Mutational analysis of an antibody Fv against a bacterial DUF952 protein

The starting design was an antibody Fv modelled against a bacterial DUF952 domain-containing protein. All structures and binding changes described here were computed, not measured in the laboratory.

Target: MLIYKILRADEWAALQSSGETAGAPIDVSDGFVHFSTAEQVRETAAKHFAGADGLLLLAFDANALGEALKWEVSRGGALFPHLYAPLRLADVLWHKVLPFENGAHEFPDDL

Starting design: VH: QVQLVQSGAEVKKPGASVKVSCKGSGYTSTYGLLHWVRQAPGQRLEWIGEINIEYGNTKYNQKFKGRVTLTVDISASTAYMELSSLRSEDTAVYYCARILADPDDSDIKMIWGQGTLVTVSS VL: DVVMTQSPLSLPVTPGEPASISCRSSQSHLLGGLGVLINWYLQKPGQSPQLLITGVSDRASGVPDRFSGSGSGTDFTLKISRVEAEDVGVYYCMQKSMYSTTFGQGTKVEIK

Modelled complex:
């Protein structure tokens, strides 16, 4: 099962340089790394990244993250994947540019 | 509404221990971090430590390691901070605090307890 | 081990004028926005602290847009574009990483 993280361009560059991170500021604040499922990620982009350019969509295999990945109730009473471990570059399956066009971010069709 | 309500003021002698409670209400999530912070009279804010509300794992400021214990009673929605071997310099207002951020909303809140004055004097 | 150093420690201001507070980290591992949280707090006289800015630049709920945060690396700034009487108090910066959480010394802002 694939899960997704949206990073800004400078965040993506920092992850590539460090190899791992405690996450974006919200992740550091909460004590776990936030992810989205395919069904959640468009709303995540609309709510938290509206109008932003230079975004990267990163894909991860939820099964490969192991027991540190917890599914916890969050937005709208839905379960969201939360990682209680560092986000690691080595766990990224692929990354794609996430352009903002026509009032929305353009996601890959095969999510 | 989300609240953190702390136990009342305490007067202690040097060498004693104090246990401050922090009861939460009005939030739907049991996960995340709860922080303890103190402020001695006329001094800066000083971070004591944090506890993961669901799993109970802790991190402590090295200054307090060995003297502070953070715990949570999940069924009572109450966190505790116990500070032992009290000294006069431990006289301070002690706060619990929690950031509530909704990742699908830009509404970022921080909830602070009202503070608990602990006075250590002979 | 990480020291956050604020400047100035005392800031007398005239209402309607801008104000600026600097915060510098002693550790260079505070790079960009990834892996570190930089917050600003205001403690008004007799009150618990309140969050102004989280994540270097994101205003907390209810904070007026005259407050702004910026910075990167080891250097961070809080600006008040037009100071109001209600803005008096002590301002603290804070860093959090997976290793530590530390506050600056505080900057006392008062009307002159």
């Amino acid at each position: 099962m694939l899960i997704y993280k949206i990073l800004r361009a400078d965040e993506w560059a920092a992850l590539q340089s460090s190899g791992e991170t405690a996450g974006a500021p919200i992740d550091v604040s909460d004590g776990f790394v936030h992810f989205s499922t395919a069904e959640q990620v468009r709303e995540t982009a609309a709510k938290h990244f509206a109008g932003a350019d230079g975004l990267l969509l990163l894909a991860f295999d939820a099964n490969a993250l192991g027991e540190a990945l917890k599914w916890e109730v969050s937005r709208g009473g839905a379960l969201f994947p939360h990682l209680y471990a560092p986000l690691r570059l080595a766990d990224v399956l692929w990354h794609k540019v996430l352009p903002f066009e026509n009032g929305a971010h353009e996601f890959p069709d095969d999510l | 509404q989300v609240q953190l309500v702390q136990s009342g003021a305490e007067v202690k002698k040097p060498g004693a221990s104090v246990k401050v409670s922090c009861k939460g209400s009005g939030y739907t999530s049991t996960y995340g971090l709860l922080h303890w912070v103190r402020q001695a009279p006329g001094q800066r804010l000083e971070w004591i430590g944090e506890i993961n509300i669901e799993y109970g794992n802790t991190k402590y400021n090295q200054k307090f390691k060995g003297r502070v214990t953070l715990t949570v009673d999940i069924s009572a929605s109450t966190a505790y901070m116990e500070l032992s071997s009290l000294r006069s310099e431990d006289t301070a207002v002690y706060y619990c605090a929690r950031i509530l951020a909704d990742p699908d909303d830009s509404d970022i809140k921080m909830i602070w307890g009202q503070g608990t004055l602990v006075t250590v004097s002979s | 081990d990480v020291v956050m150093t604020q400047s100035p420690l005392s800031l007398p201001v005239t209402p309607g004028e801008p104000a600026s507070i600097s915060c510098r980290s002693s550790q260079s591992h505070l790079l960009g926005g990834l892996g570190v949280l930089i917050n600003w707090y205001l403690q008004k006289p007799g009150q618990s602290p309140q969050l102004l800015i989280t994540g270097v630049s994101d205003r907390a709920s209810g904070v007026p847009d005259r407050f702004s945060g910026s910075g990167s690396g080891t250097d961070f700034t809080l600006k008040i574009s037009r100071v109001e009487a209600e803005d008096v108090g002590v301002y603290y910066c804070m860093q959090k990483s997976m290793y530590s959480t530390t506050f600056g010394q505080g900057t006392k802002v008062e009307i002159k």

Numbering is sequential along each chain. Binder residues are marked heavy or light, and unmarked residues belong to the target.

Heavy Y31 lay against F32, E72 and H82, and heavy L33 against D30 and G31. Heavy E54 and heavy Y55 sat near E72, while heavy D104 reached K47 and R75. Light L34, light G35 and light L37, all in CDR-L1, lay along the stretch from E11 to S29, and light K96 touched V28.

1. Heavy Y31D + heavy P103K ranked far worse than the starting design and could not be placed reliably on the target. The tyrosine had packed against F32, E72 and H82 and hydrogen-bonded to the V73 backbone, whereas the proline had only grazed S74 and R75. Losing the aromatic ring was a plausible cause, although the two mutations were not separated.

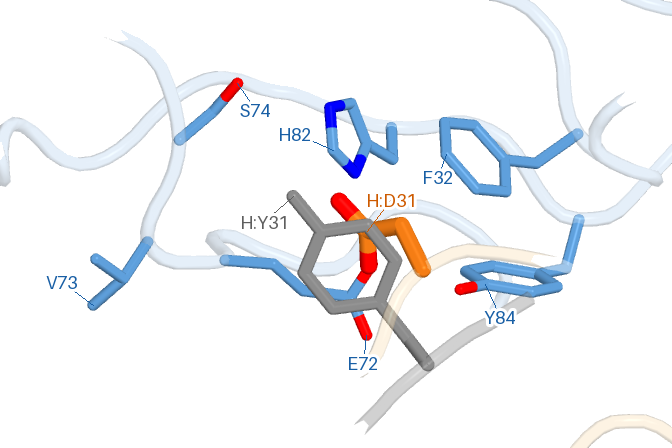
Heavy Y31D overlaid on the parent pose near F32, E72 and H82, with the old side chain gray, the new one orange and target residues blue. Dashes in these pictures mark polar contacts in a single prediction; the text follows the consensus of the predictions, so the two can differ.

2. Light G35P also ranked far worse, leaving the binding geometry uncertain. The glycine backbone had formed hydrogen bonds with T21 and G23. Proline lacks an amide hydrogen and restricts backbone angles, so it probably could not support that arrangement.

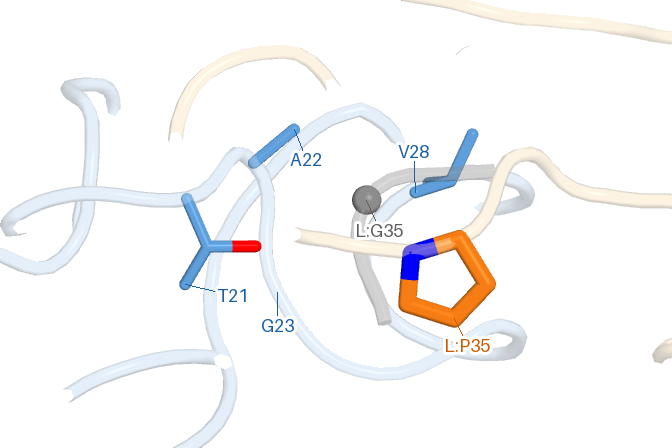
Light G35P overlaid on the parent pose beside T21, A22 and G23.

3. Heavy E54R + heavy S106P ranked better and became the parent sequence. The glutamate had placed a negative charge beside E72, and arginine replaced this likely repulsion with a salt bridge. The serine had skimmed K47 and H48, while the proline made no consistent contact. Light M98 also gained packing against T21. The charge reversal offered the simplest explanation, but proline may have helped by stiffening CDR-H3.

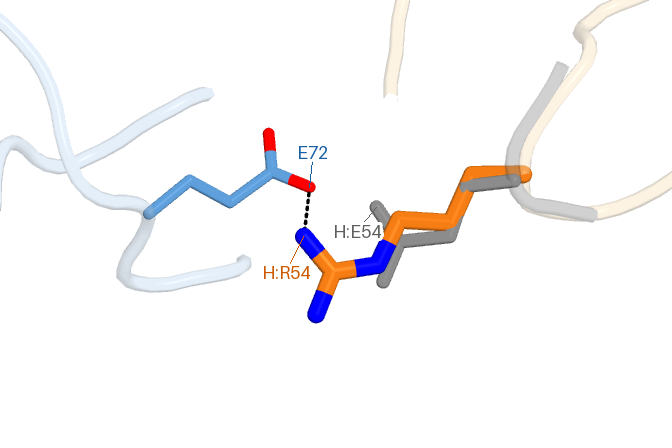
Heavy E54R beside E72.

4. Heavy R54S + heavy Y55R ranked worse than the new parent sequence. Serine gave up the salt bridge to E72. The tyrosine had rested on K70 and Y84 and hydrogen-bonded to E72; its replacement still met Y84 but brought a positive charge close to K70. Arginine thus appeared better suited to heavy position 54 than to its neighbour.

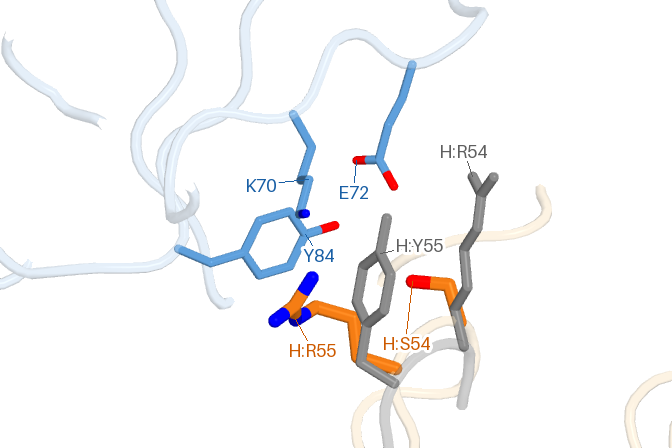
Heavy R54S + heavy Y55R with K70, E72 and Y84.

5. The variant heavy Y31E + light L34G ranked worse. Glutamate still touched F32 and hydrogen-bonded to H82, but it put a like charge near E72. Glycine surrendered most of the leucine's packing against E11, A14, L15, T21 and G23. Either change could have accounted for the decline.

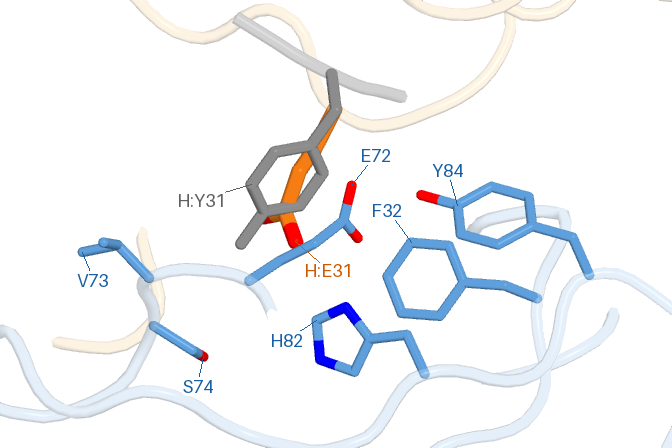
Heavy Y31E among F32, E72, V73 and H82.

6. Light L34G + light M98A likewise ranked worse. Glycine only brushed A14 and T21, and alanine kept just a trace of contact with A22, where methionine had lain against both T21 and A22. Both mutations shortened nonpolar side chains, suggesting that this surface was better left covered.

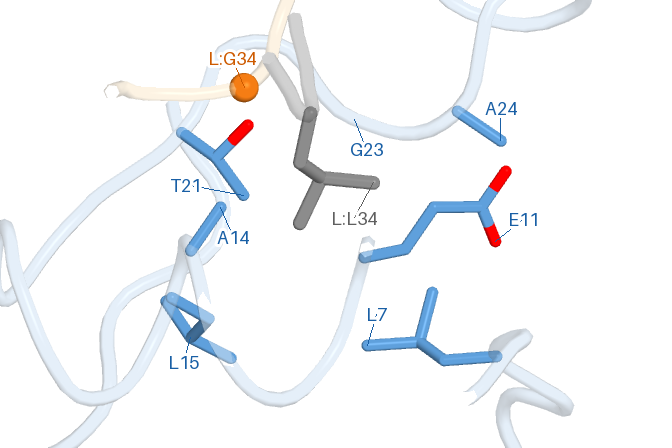
Light L34G facing E11, A14, L15 and T21.

7. With heavy Y31G + light L37W, the design ranked far worse and had no dependable placement. Glycine removed the ring that had met F32 and H82, while tryptophan may have been too large for the leucine's place against P25, V28 and S29. Their individual effects remained unknown.

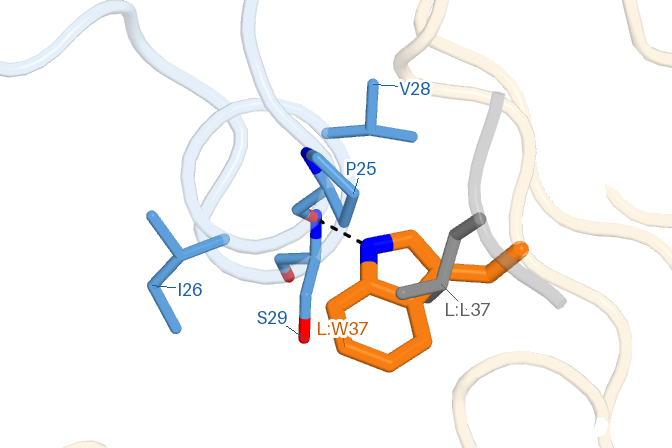
Light L37W overlaid on the parent pose near P25, V28 and S29.

8. Heavy L33F + heavy D104E ranked far worse, and its position on the target was unresolved. The leucine had fitted against D30 and G31; the aspartate had touched R75 and hydrogen-bonded to the G76 backbone. Both replacements were larger, so crowding was possible, but there were no reliable new contacts to confirm it.

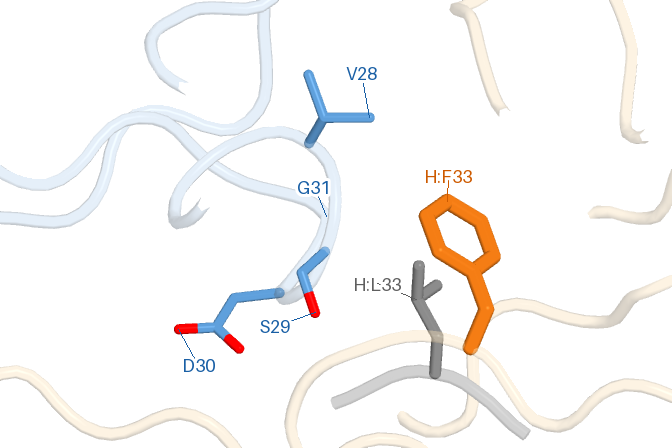
Heavy L33F overlaid on the parent pose beside S29, D30 and G31.

9. Light L34Q + light L37M ranked far worse. Glutamine made no lasting contact with the patch around A14 and L15, and methionine kept P25 and S29 but exchanged V28 for I26. The backbone hydrogen bonds from light G35 to T21 and G23 also disappeared. One or both leucines probably helped hold CDR-L1 where those bonds could form.

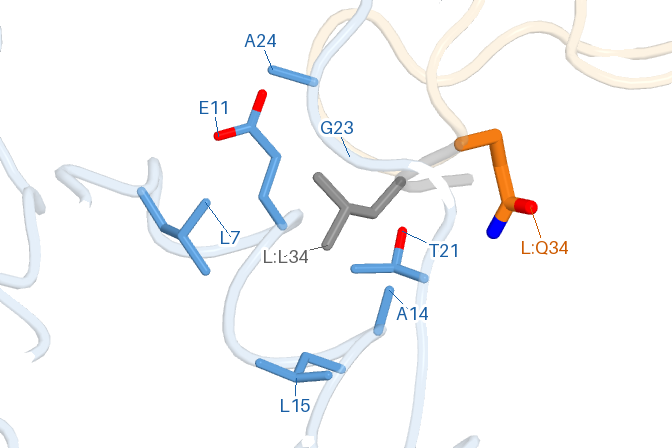
Light L34Q with E11, A14, L15 and T21.

10. Heavy L33Q + light G35V ranked far worse as well, with no trustworthy model of the complex. Glutamine put a polar group where leucine had met D30 and G31. Valine, branched close to the backbone, may have disturbed the glycine's hydrogen bonds to T21 and G23, as was inferred for proline in variant 2.

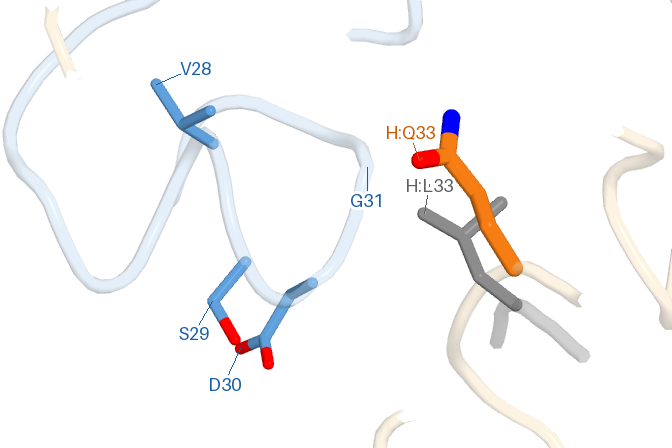
Heavy L33Q overlaid on the parent pose near S29, D30 and G31.

11. Heavy I99K + light S97D ranked better, and both mutations entered the parent sequence. The isoleucine had scarcely reached S29, whereas lysine formed a salt bridge with D30. The new aspartate only grazed V28, replacing a serine with no regular contact. Elsewhere, light L31 gained packing against A14 and light M98 lost it against T21. The new charge pair was the likelier contributor, though it was not tested alone.

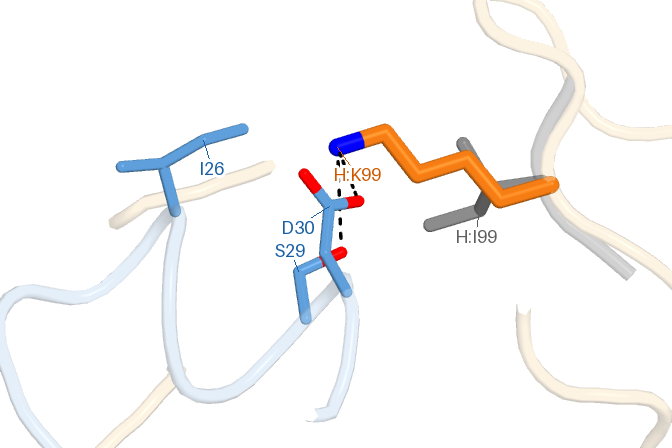
Heavy I99K with I26, S29 and D30.

12. Against this parent sequence, heavy D104E + light G35A ranked worse. Glutamate exchanged a hydrogen bond to the G76 backbone for a broad set of contacts, including hydrogen bonds to H34 and H82. Alanine touched A22 but lost the glycine's bonds to T21 and G23, and light L34 slipped off L15 and G23. The added CDR-H3 contacts apparently did not make up for the disturbance in CDR-L1.

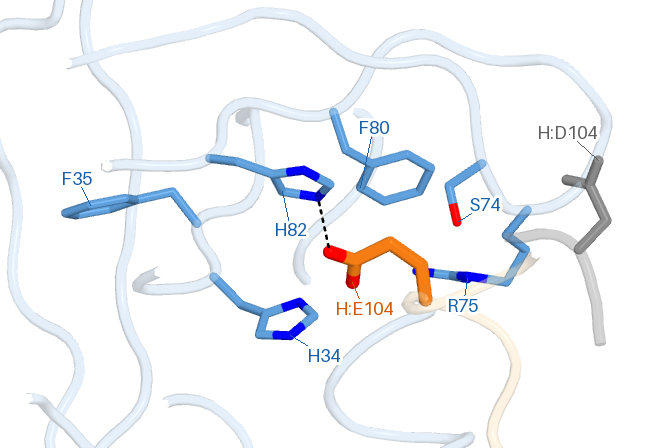
Heavy D104E near H34, S74, F80 and H82, with the parent overlaid on the variant's pose.

13. Heavy P103Y + light M98L ranked about the same and was not retained. Tyrosine lay against H34 and H48, with a backbone hydrogen bond to H48, in place of the proline's contact with S74. Leucine kept the methionine's contact with A22 but not with P86. Gains and losses may have balanced.

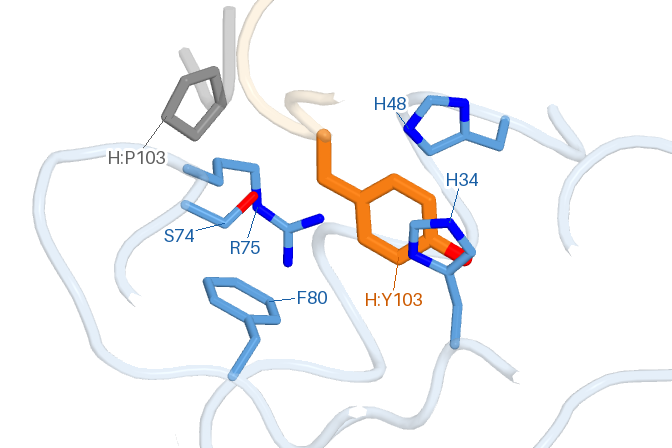
Heavy P103Y near H34, H48 and S74, with the parent overlaid on the variant's pose.

14. Light M98I alone ranked better and was carried forward. Like leucine, isoleucine kept A22 and lost P86, so its own contacts did not explain the gain. CDR-H3 contacts also shifted: heavy D102 met S74, heavy P103 moved from S74 to F32, and heavy D104 hydrogen-bonded to H34 instead of the G76 backbone. The benefit may therefore have been indirect.

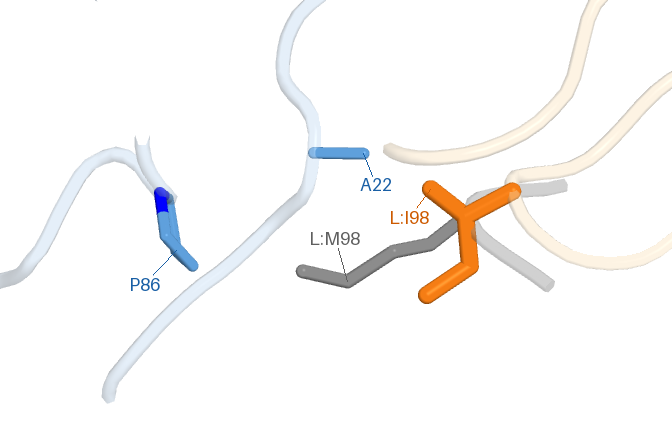
Light M98I with A22 and P86.

15. Heavy D104S + light V36I ranked far worse. In the parent sequence, the aspartate now hydrogen-bonded to H34, S74 and H82, made backbone hydrogen bonds to H48, S74 and R75, and lay against F80. Serine replaced all this with a backbone hydrogen bond to K47. Since valine and isoleucine alike only skimmed P25 and V28, the lost aspartate network was the more probable cause.

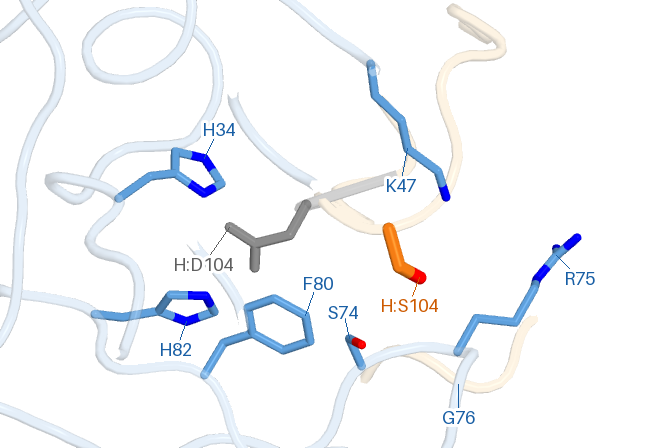
Heavy D104S with H34, K47, S74 and H82.

16. Heavy D104E on its own ranked worse. Glutamate preserved the charge, the hydrogen bonds to H34 and H82 and the backbone bonds, and it added packing against H34, but it lost the side-chain hydrogen bond to S74. The extra methylene probably made it a poorer fit, and may also have contributed in variants 8 and 12.

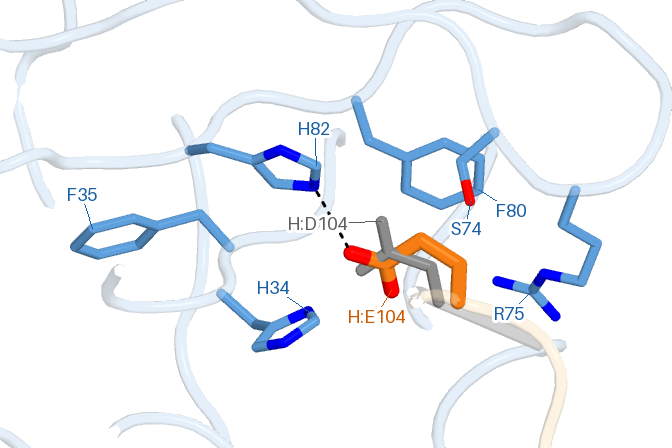
Heavy D104E among H34, S74, F80 and H82.

17. Heavy S29F + heavy P106D ranked level with the parent sequence, which was kept. Neither serine nor phenylalanine engaged the target consistently. The proline had touched K47 and H48; aspartate kept K47 and formed a salt bridge with it, as heavy D105 now did too. These charge pairs may have done little more than offset the cost of shedding water and losing the proline.

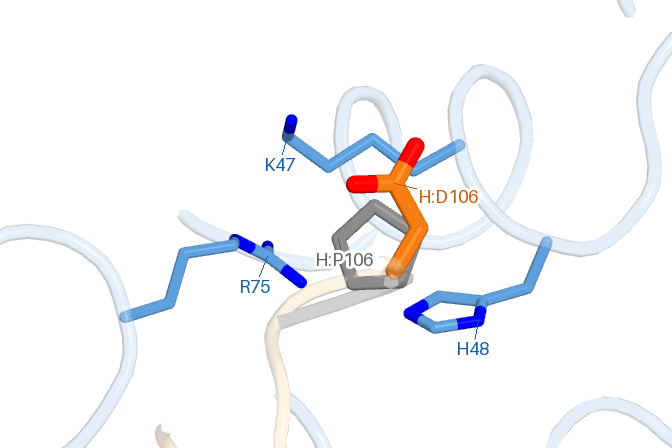
Heavy P106D beside K47, H48 and R75.

The best design was variant 14, which carried heavy E54R + heavy I99K + heavy S106P + light S97D + light M98I. It ranked far better than the starting design, and its interface was predicted with confidence.

Final design: VH: QVQLVQSGAEVKKPGASVKVSCKGSGYTSTYGLLHWVRQAPGQRLEWIGEINIRYGNTKYNQKFKGRVTLTVDISASTAYMELSSLRSEDTAVYYCARKLADPDDPDIKMIWGQGTLVTVSS VL: DVVMTQSPLSLPVTPGEPASISCRSSQSHLLGGLGVLINWYLQKPGQSPQLLITGVSDRASGVPDRFSGSGSGTDFTLKISRVEAEDVGVYYCMQKDIYSTTFGQGTKVEIK

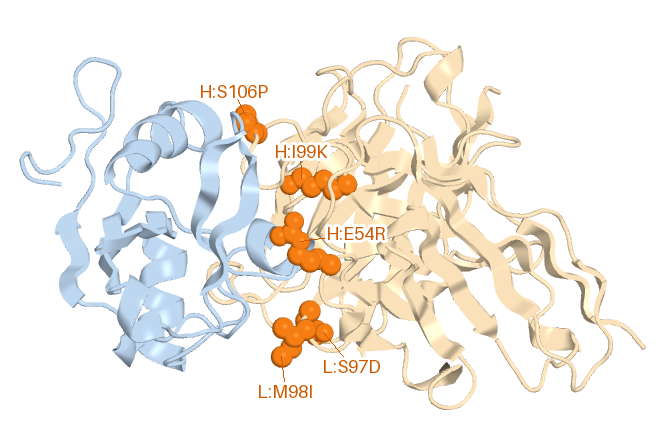
The final complex, with the target pale blue, the binder pale orange and side chains that differ from the start shown as orange spheres.

On the heavy chain, the predictions favored positive residues at positions 54 and 99, facing the target's E72 and D30, although each arrived with a second mutation. They favored aspartate at heavy 104, whose length appeared to suit the polar site formed by H34, S74 and H82. Packing came from the aromatic rings of heavy Y31, against F32 and H82, and heavy Y55, against K70 and Y84, and from the aliphatic heavy L33 over D30 and G31.

On the light chain, they favored leucines at positions 34 and 37, glycine at 35 for backbone hydrogen bonding to T21 and G23, and isoleucine at 98 beside A22. Predicted binding was poorer in variants that added a side chain at light 35, made light 34 small or polar, replaced the leucines at heavy 33 or light 37, altered heavy D104, or placed like charges beside E72 or K70. Most of those cautions rested on paired mutations, with only light G35P and heavy D104E tested alone. Extra salt bridges to K47 brought no evident predicted gain.